# Mutating a minibinder against a YecH family protein

The target, a YecH family protein from Photobacterium sanguinicancri: MTESVHAHNVLNMLLEDGADFTLASLRQAVVTQFGDDVRFYTCSQQGLTFDALLAFLLDRRKVIQDGDKITANRDRMCSH

The starting binder, 75 residues long: SAFEILRRAHERFMRELERNPTRRAARRYDREQNRLVERLLRGLSPEEADELLNFIENASMEYHERLDELRRRRR

Structure prediction before any mutation:
């Protein structure tokens, strides 16, 4: 069974102070931290590749892509 | 309301997580909250559905972040 990583781990990387990611640098950071065969899950989805997870986060507007830059959309992330 | 129902369920799961921070508990959270959300979405406009989905997405992040923190403390 392949160990999977919850999506919040990627969002937390984007939320770190001083985060300055492109798609390429984010992918590299994910590979470095979790391996190039990592799979992700959310509450409703399992077995996501990094690219599938990113597509989901963009679709849900949790993440914004502006040219090459990838940032967290803090307006949709509320602390409770 | 749908939001209150989901919030109360989430808060119950968070309390249970503090007592038993296991992967089994997290799988139950994911399964039960997904099922509850599917039920609650049936009566919502597209805008309300987006807000409810946004809520559970953020709540799930909170849950899994806390799970990771609690499991680290077991060392």

All structures and binding outcomes here are computed predictions, and none comes from an assay.

The binder meets the site mainly through its third helix. Binder D50, N54, E57 and N58 face a basic patch formed by target R60, R61, K62 and R76. Farther along, binder S60, M61, H64, E65 and D68 meet target H6, H8, L11 and Y41. The second helix reaches a target loop containing C43 and S44.

Each mutant is compared with the parent sequence, meaning the best design so far, and replaces it only if predicted to be better.

## M to D at position 61

For this mutation, the model expects binding to fall sharply. Binder M61 rests against target H8 and L11, whereas the mutant has no reliable placement. Trading nonpolar contact for a charge may be too costly in this sequence.

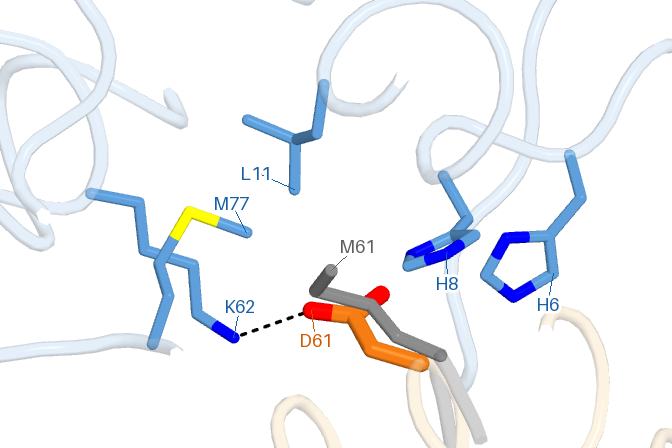
M to D at position 61 near target H8 and L11, with the old side chain gray, the new one orange and target residues blue. The close-ups each come from a single predicted structure, whose polar contacts are dashed; some don't hold up in repeat predictions, and the text doesn't count them.

## H to F at position 64

Phenylalanine appears to impair predicted binding. It keeps histidine's contacts with target H6 and Y41 and adds H8, while binder D30 leaves target C43. Since the ring still packs, histidine's polar nitrogens may be what is missed.

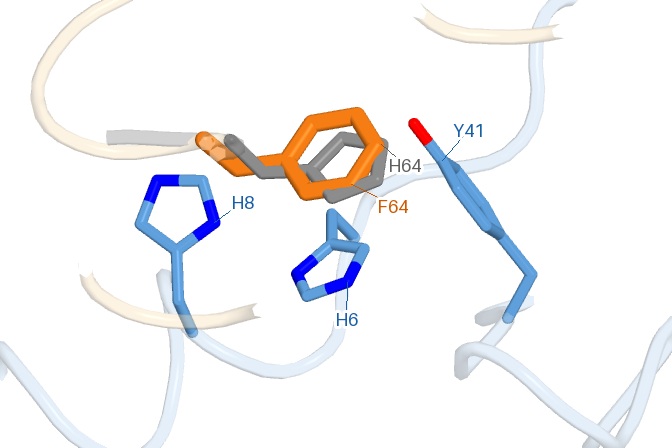
H to F at position 64, with target H6, H8 and Y41.

## H to K at position 64

Carrying lysine here, the binder forms a far weaker predicted interaction than the parent sequence does, with no dependable pose. A flexible, charged chain probably cannot replace a flat ring against target H6 and Y41.

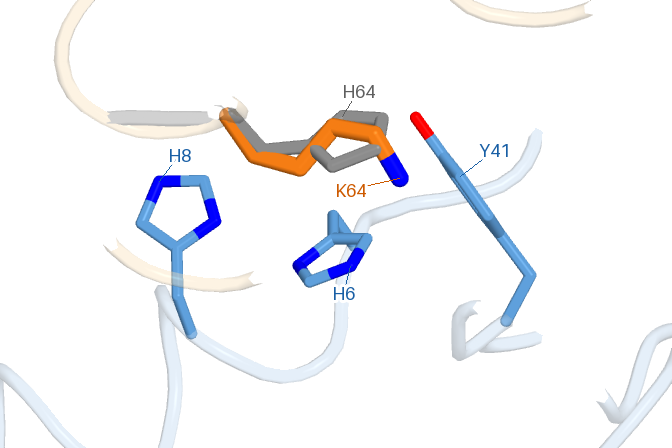
H to K at position 64, overlaid on the earlier pose beside target H6, H8 and Y41.

## D to E at position 50

With glutamate, the model expects binding to fall. Salt bridges to target R60, R61 and R76 survive, but the backbone hydrogen bond to R60 goes. Although binder N34 gains contact with target C43, the shorter acid seems to fit better.

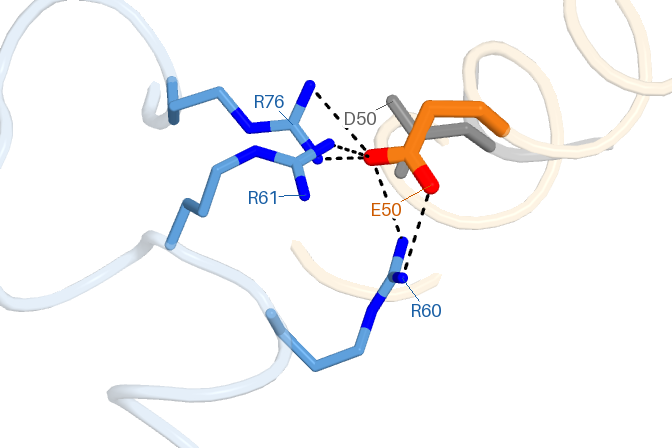
D to E at position 50, with target R60, R61 and R76.

## D to E at position 68

This mutation appears to leave predicted binding about level. The longer acid keeps the hydrogen bond to target H8, lies against that residue and also bonds to target N9, without evident benefit. The parent sequence keeps D68.

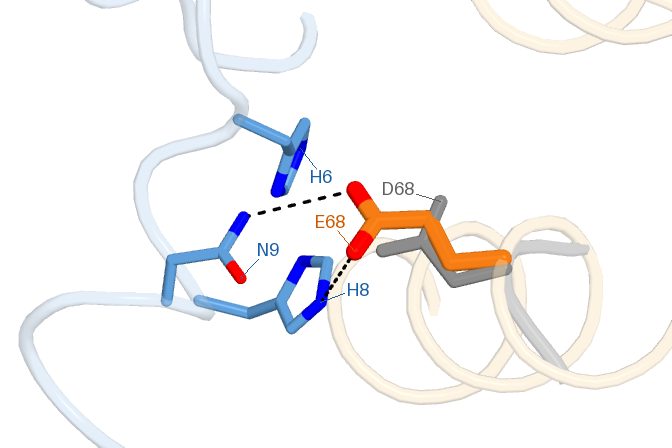
D to E at position 68, with target H8 and N9.

## I to R at position 56

With arginine here, the binder forms a stronger predicted interaction, and this mutant becomes the parent sequence. Isoleucine makes no lasting target contact from this third-helix position, but the longer arginine reaches target C43.

Binder N34 gains a hydrogen bond to the target C43 backbone, and binder H64 gains one to target Y41. Together these may outweigh the packing lost between binder N34 and target S44, and between binder L53 and target R60.

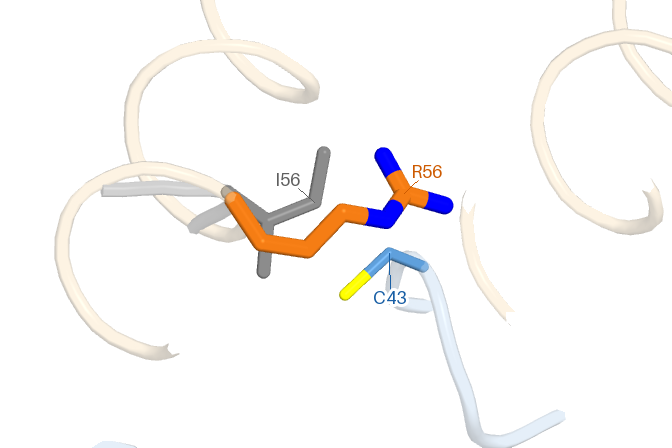
I to R at position 56, with target C43.

## M to D at position 61, alongside R56

The model expects binding to rise, and D61 joins R56 in the parent sequence. Aspartate gives up target L11 but still touches H8, while binder S60 gains a hydrogen bond to target H6, one also seen in the starting design.

Only R56 separates this mutant from the first. Its added support may hold the helix where a short polar residue can suit the target histidines.

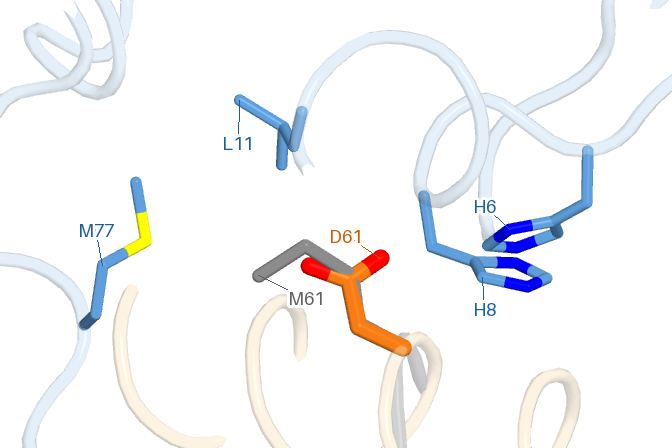
M to D at position 61, with target H6, H8 and L11.

## L to A at position 53

Alanine appears to have little effect on predicted binding and is not kept. Both side chains only graze target R60, so leucine's bulk probably contributes little. Binder S60 picks up contact with target C43.

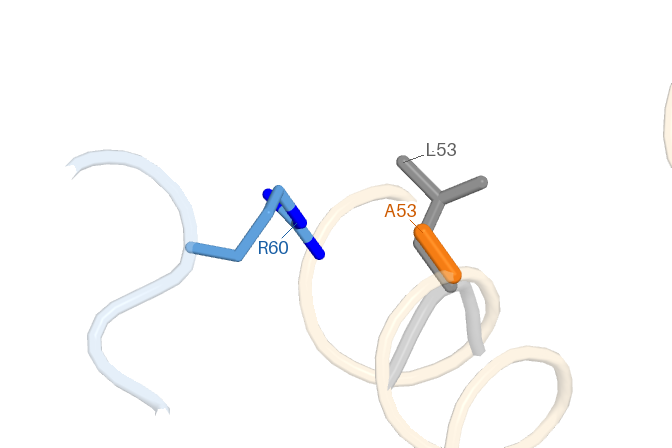
L to A at position 53, with target R60.

## N to R at position 54

Carrying arginine, the binder forms a far weaker predicted interaction and cannot be placed reliably. Binder N54 hydrogen-bonds to target K62 and the backbone of target R76. A long cation probably both crowds and repels this basic patch.

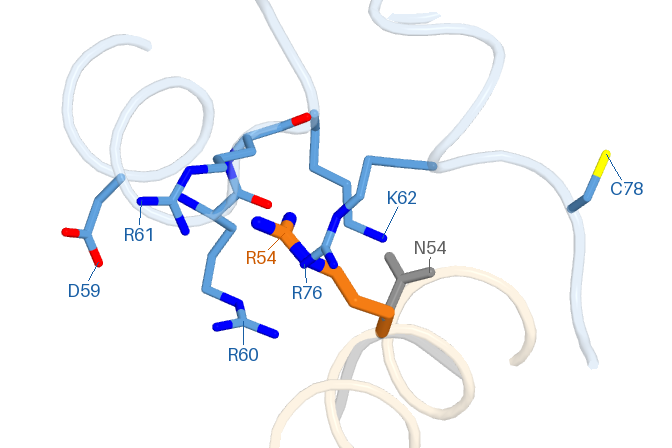
N to R at position 54, overlaid on the earlier pose beside target R60, K62 and R76.

## N to L at position 54

For leucine, the model expects binding to drop steeply and finds no convincing arrangement. Leucine is near asparagine in size, but its side chain cannot hydrogen-bond, which suggests that filling the space is insufficient.

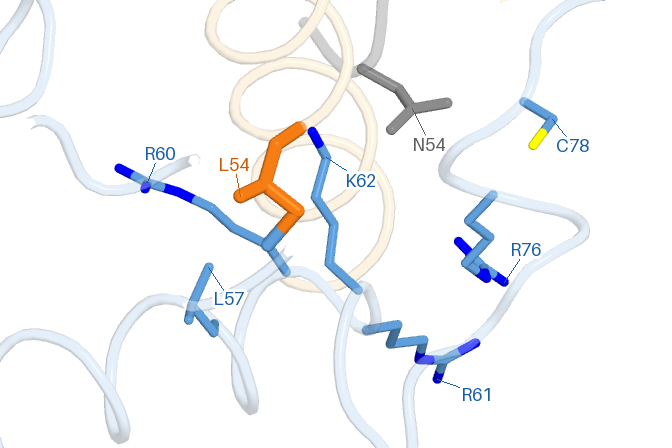
N to L at position 54, with target K62, R76 and C78.

## D to W at position 50

Tryptophan appears to impair predicted binding severely, leaving the pose uncertain. In the parent sequence, D50 forms salt bridges with target R60 and R76, which a bulky neutral ring cannot supply.

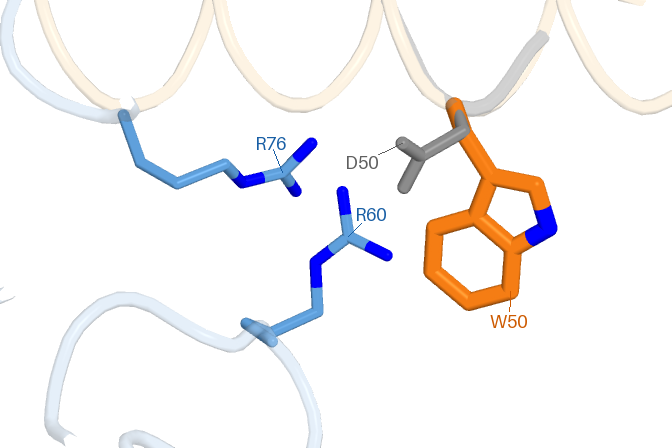
D to W at position 50, overlaid on the earlier pose beside target R60 and R76.

## D to E at position 68, alongside R56 and D61

This mutant's predicted interaction is far weaker than that of the parent sequence, with no trustworthy pose. Binder D68 hydrogen-bonds to target H8 just as in the starting design, where glutamate is tolerated. The contacts do not explain the difference.

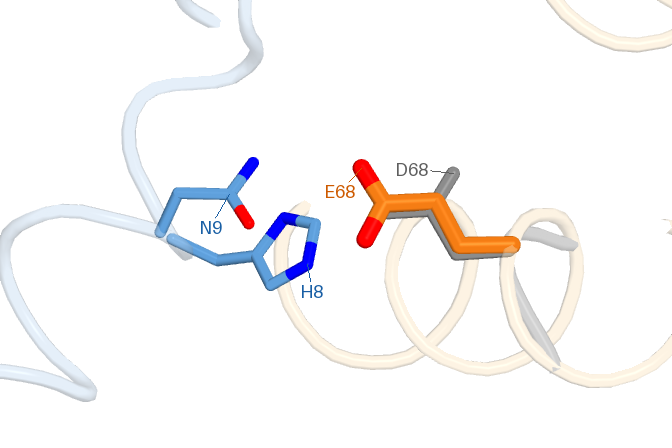
D to E at position 68, overlaid on the earlier pose beside target H8 and N9.

## L to W at position 53

For tryptophan, the model expects binding to hold, and L53 stays. The large ring, like leucine, only brushes target R60. Binder S60 loses its hydrogen bond to target H6 at no apparent cost.

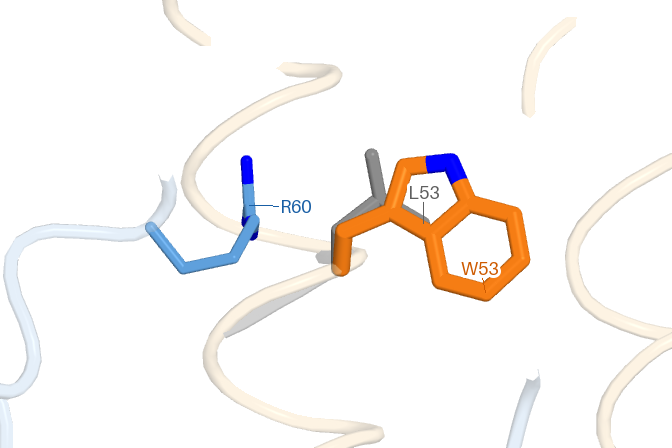
L to W at position 53, with target R60.

## N to E at position 54

Glutamate appears to weaken predicted binding greatly, and no clear pose emerges. An acid might seem suited to target K62 and R76, but asparagine's length and its ability to donate a hydrogen bond probably matter more than charge.

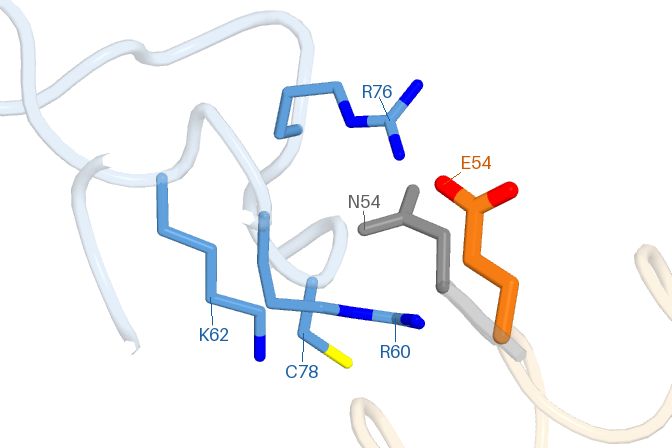
N to E at position 54, with target R60, K62 and R76.

## E to Q at position 57

Carrying glutamine, the binder forms a much weaker modelled interaction, with no settled placement. Binder E57 lies against target R60 and K62 and forms salt bridges with both. Glutamine keeps nearly the same shape, pointing to charge as the requirement.

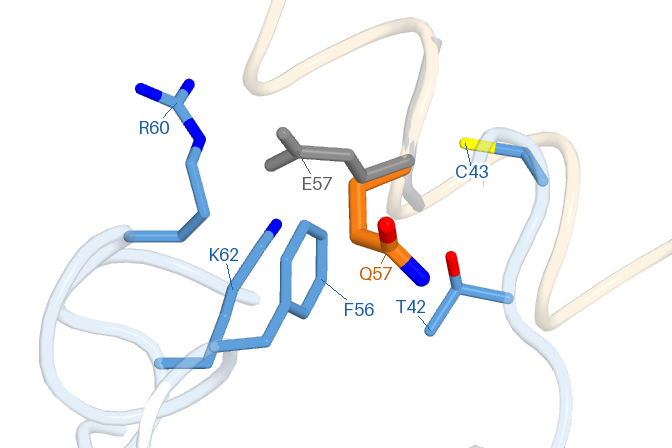
E to Q at position 57, overlaid on the earlier pose beside target R60 and K62.

## F to S at position 55

With serine, the model expects little change in binding, so F55 remains. Phenylalanine only skims target S79 and H80, and serine makes no persistent contact, suggesting a peripheral position.

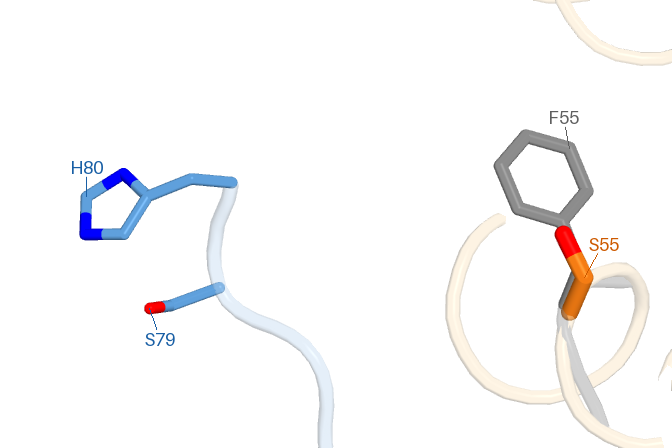
F to S at position 55, with target S79 and H80.

## D to L at position 61

Leucine appears to impair predicted binding. It keeps contact with target H8 and restores it with L11, while binder S60 trades its hydrogen bond to target H6 for packing against C43. With binder R56 present, aspartate outperforms both methionine and leucine, perhaps because it better suits the nearby histidines.

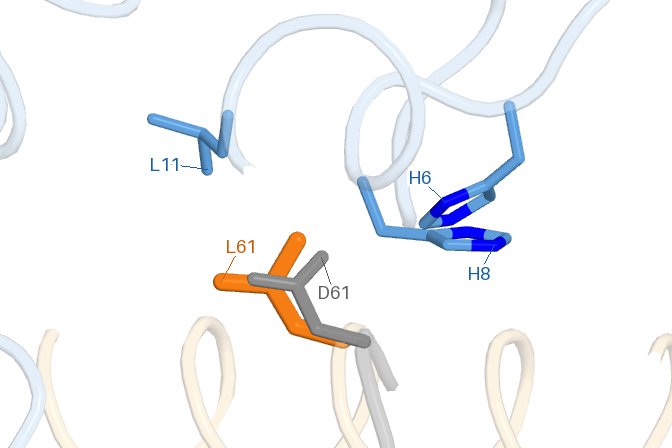
D to L at position 61, with target H6, H8 and L11.

## D to Y at position 30

With tyrosine on its second helix, the binder forms a weaker predicted interaction. Aspartate hardly reaches target C43, whereas tyrosine lies against C43, S44 and Q46. Binder E57 and S60 also gain contact with target C43, and binder E65 hydrogen-bonds to target N12. These gains leave the decline unexplained.

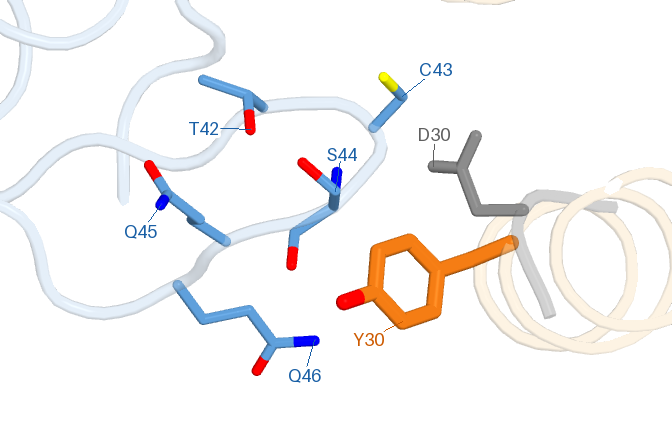
D to Y at position 30, with target C43, S44 and Q46.

## The final design and what the target wants

The best design carries I to R at position 56 and M to D at position 61. It is predicted to bind far better than the starting design, with a confidently modelled interface.

Its sequence: SAFEILRRAHERFMRELERNPTRRAARRYDREQNRLVERLLRGLSPEEADELLNFRENASDEYHERLDELRRRRR

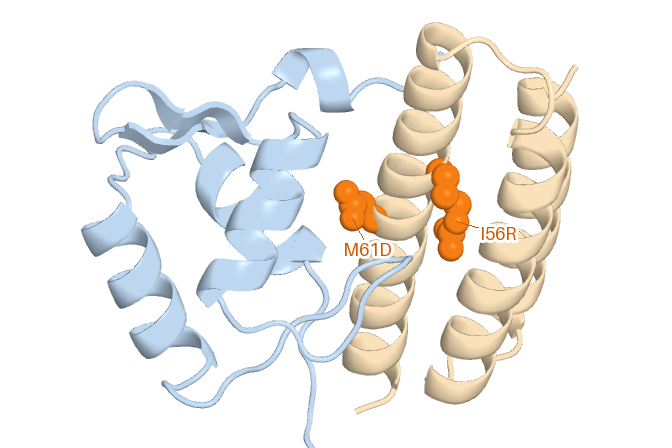
The final complex, with the target pale blue, the binder pale orange and the side chains that differ from the start as orange spheres.

The predictions favor a helix that meets the target's basic patch with a short acid at binder position 50, asparagine at 54 and a negative charge at 57. Binder N58 also bonds to this patch, though it is never varied.

Around target H6, H8 and Y41, they favor histidine at binder position 64 and aspartate at 68. Arginine is preferred at binder position 56, where it reaches target C43, and aspartate at 61 is preferred only with that arginine present. Binder positions 53 and 55 tolerate the substitutions tried.

The predictions argue against neutralizing the acids at binder positions 50 and 57, lengthening those at 50 and 68, replacing N54 or H64, or placing tyrosine at 30. Extra contact alone is a poor guide, and a mutation's effect needs checking again whenever the parent sequence changes.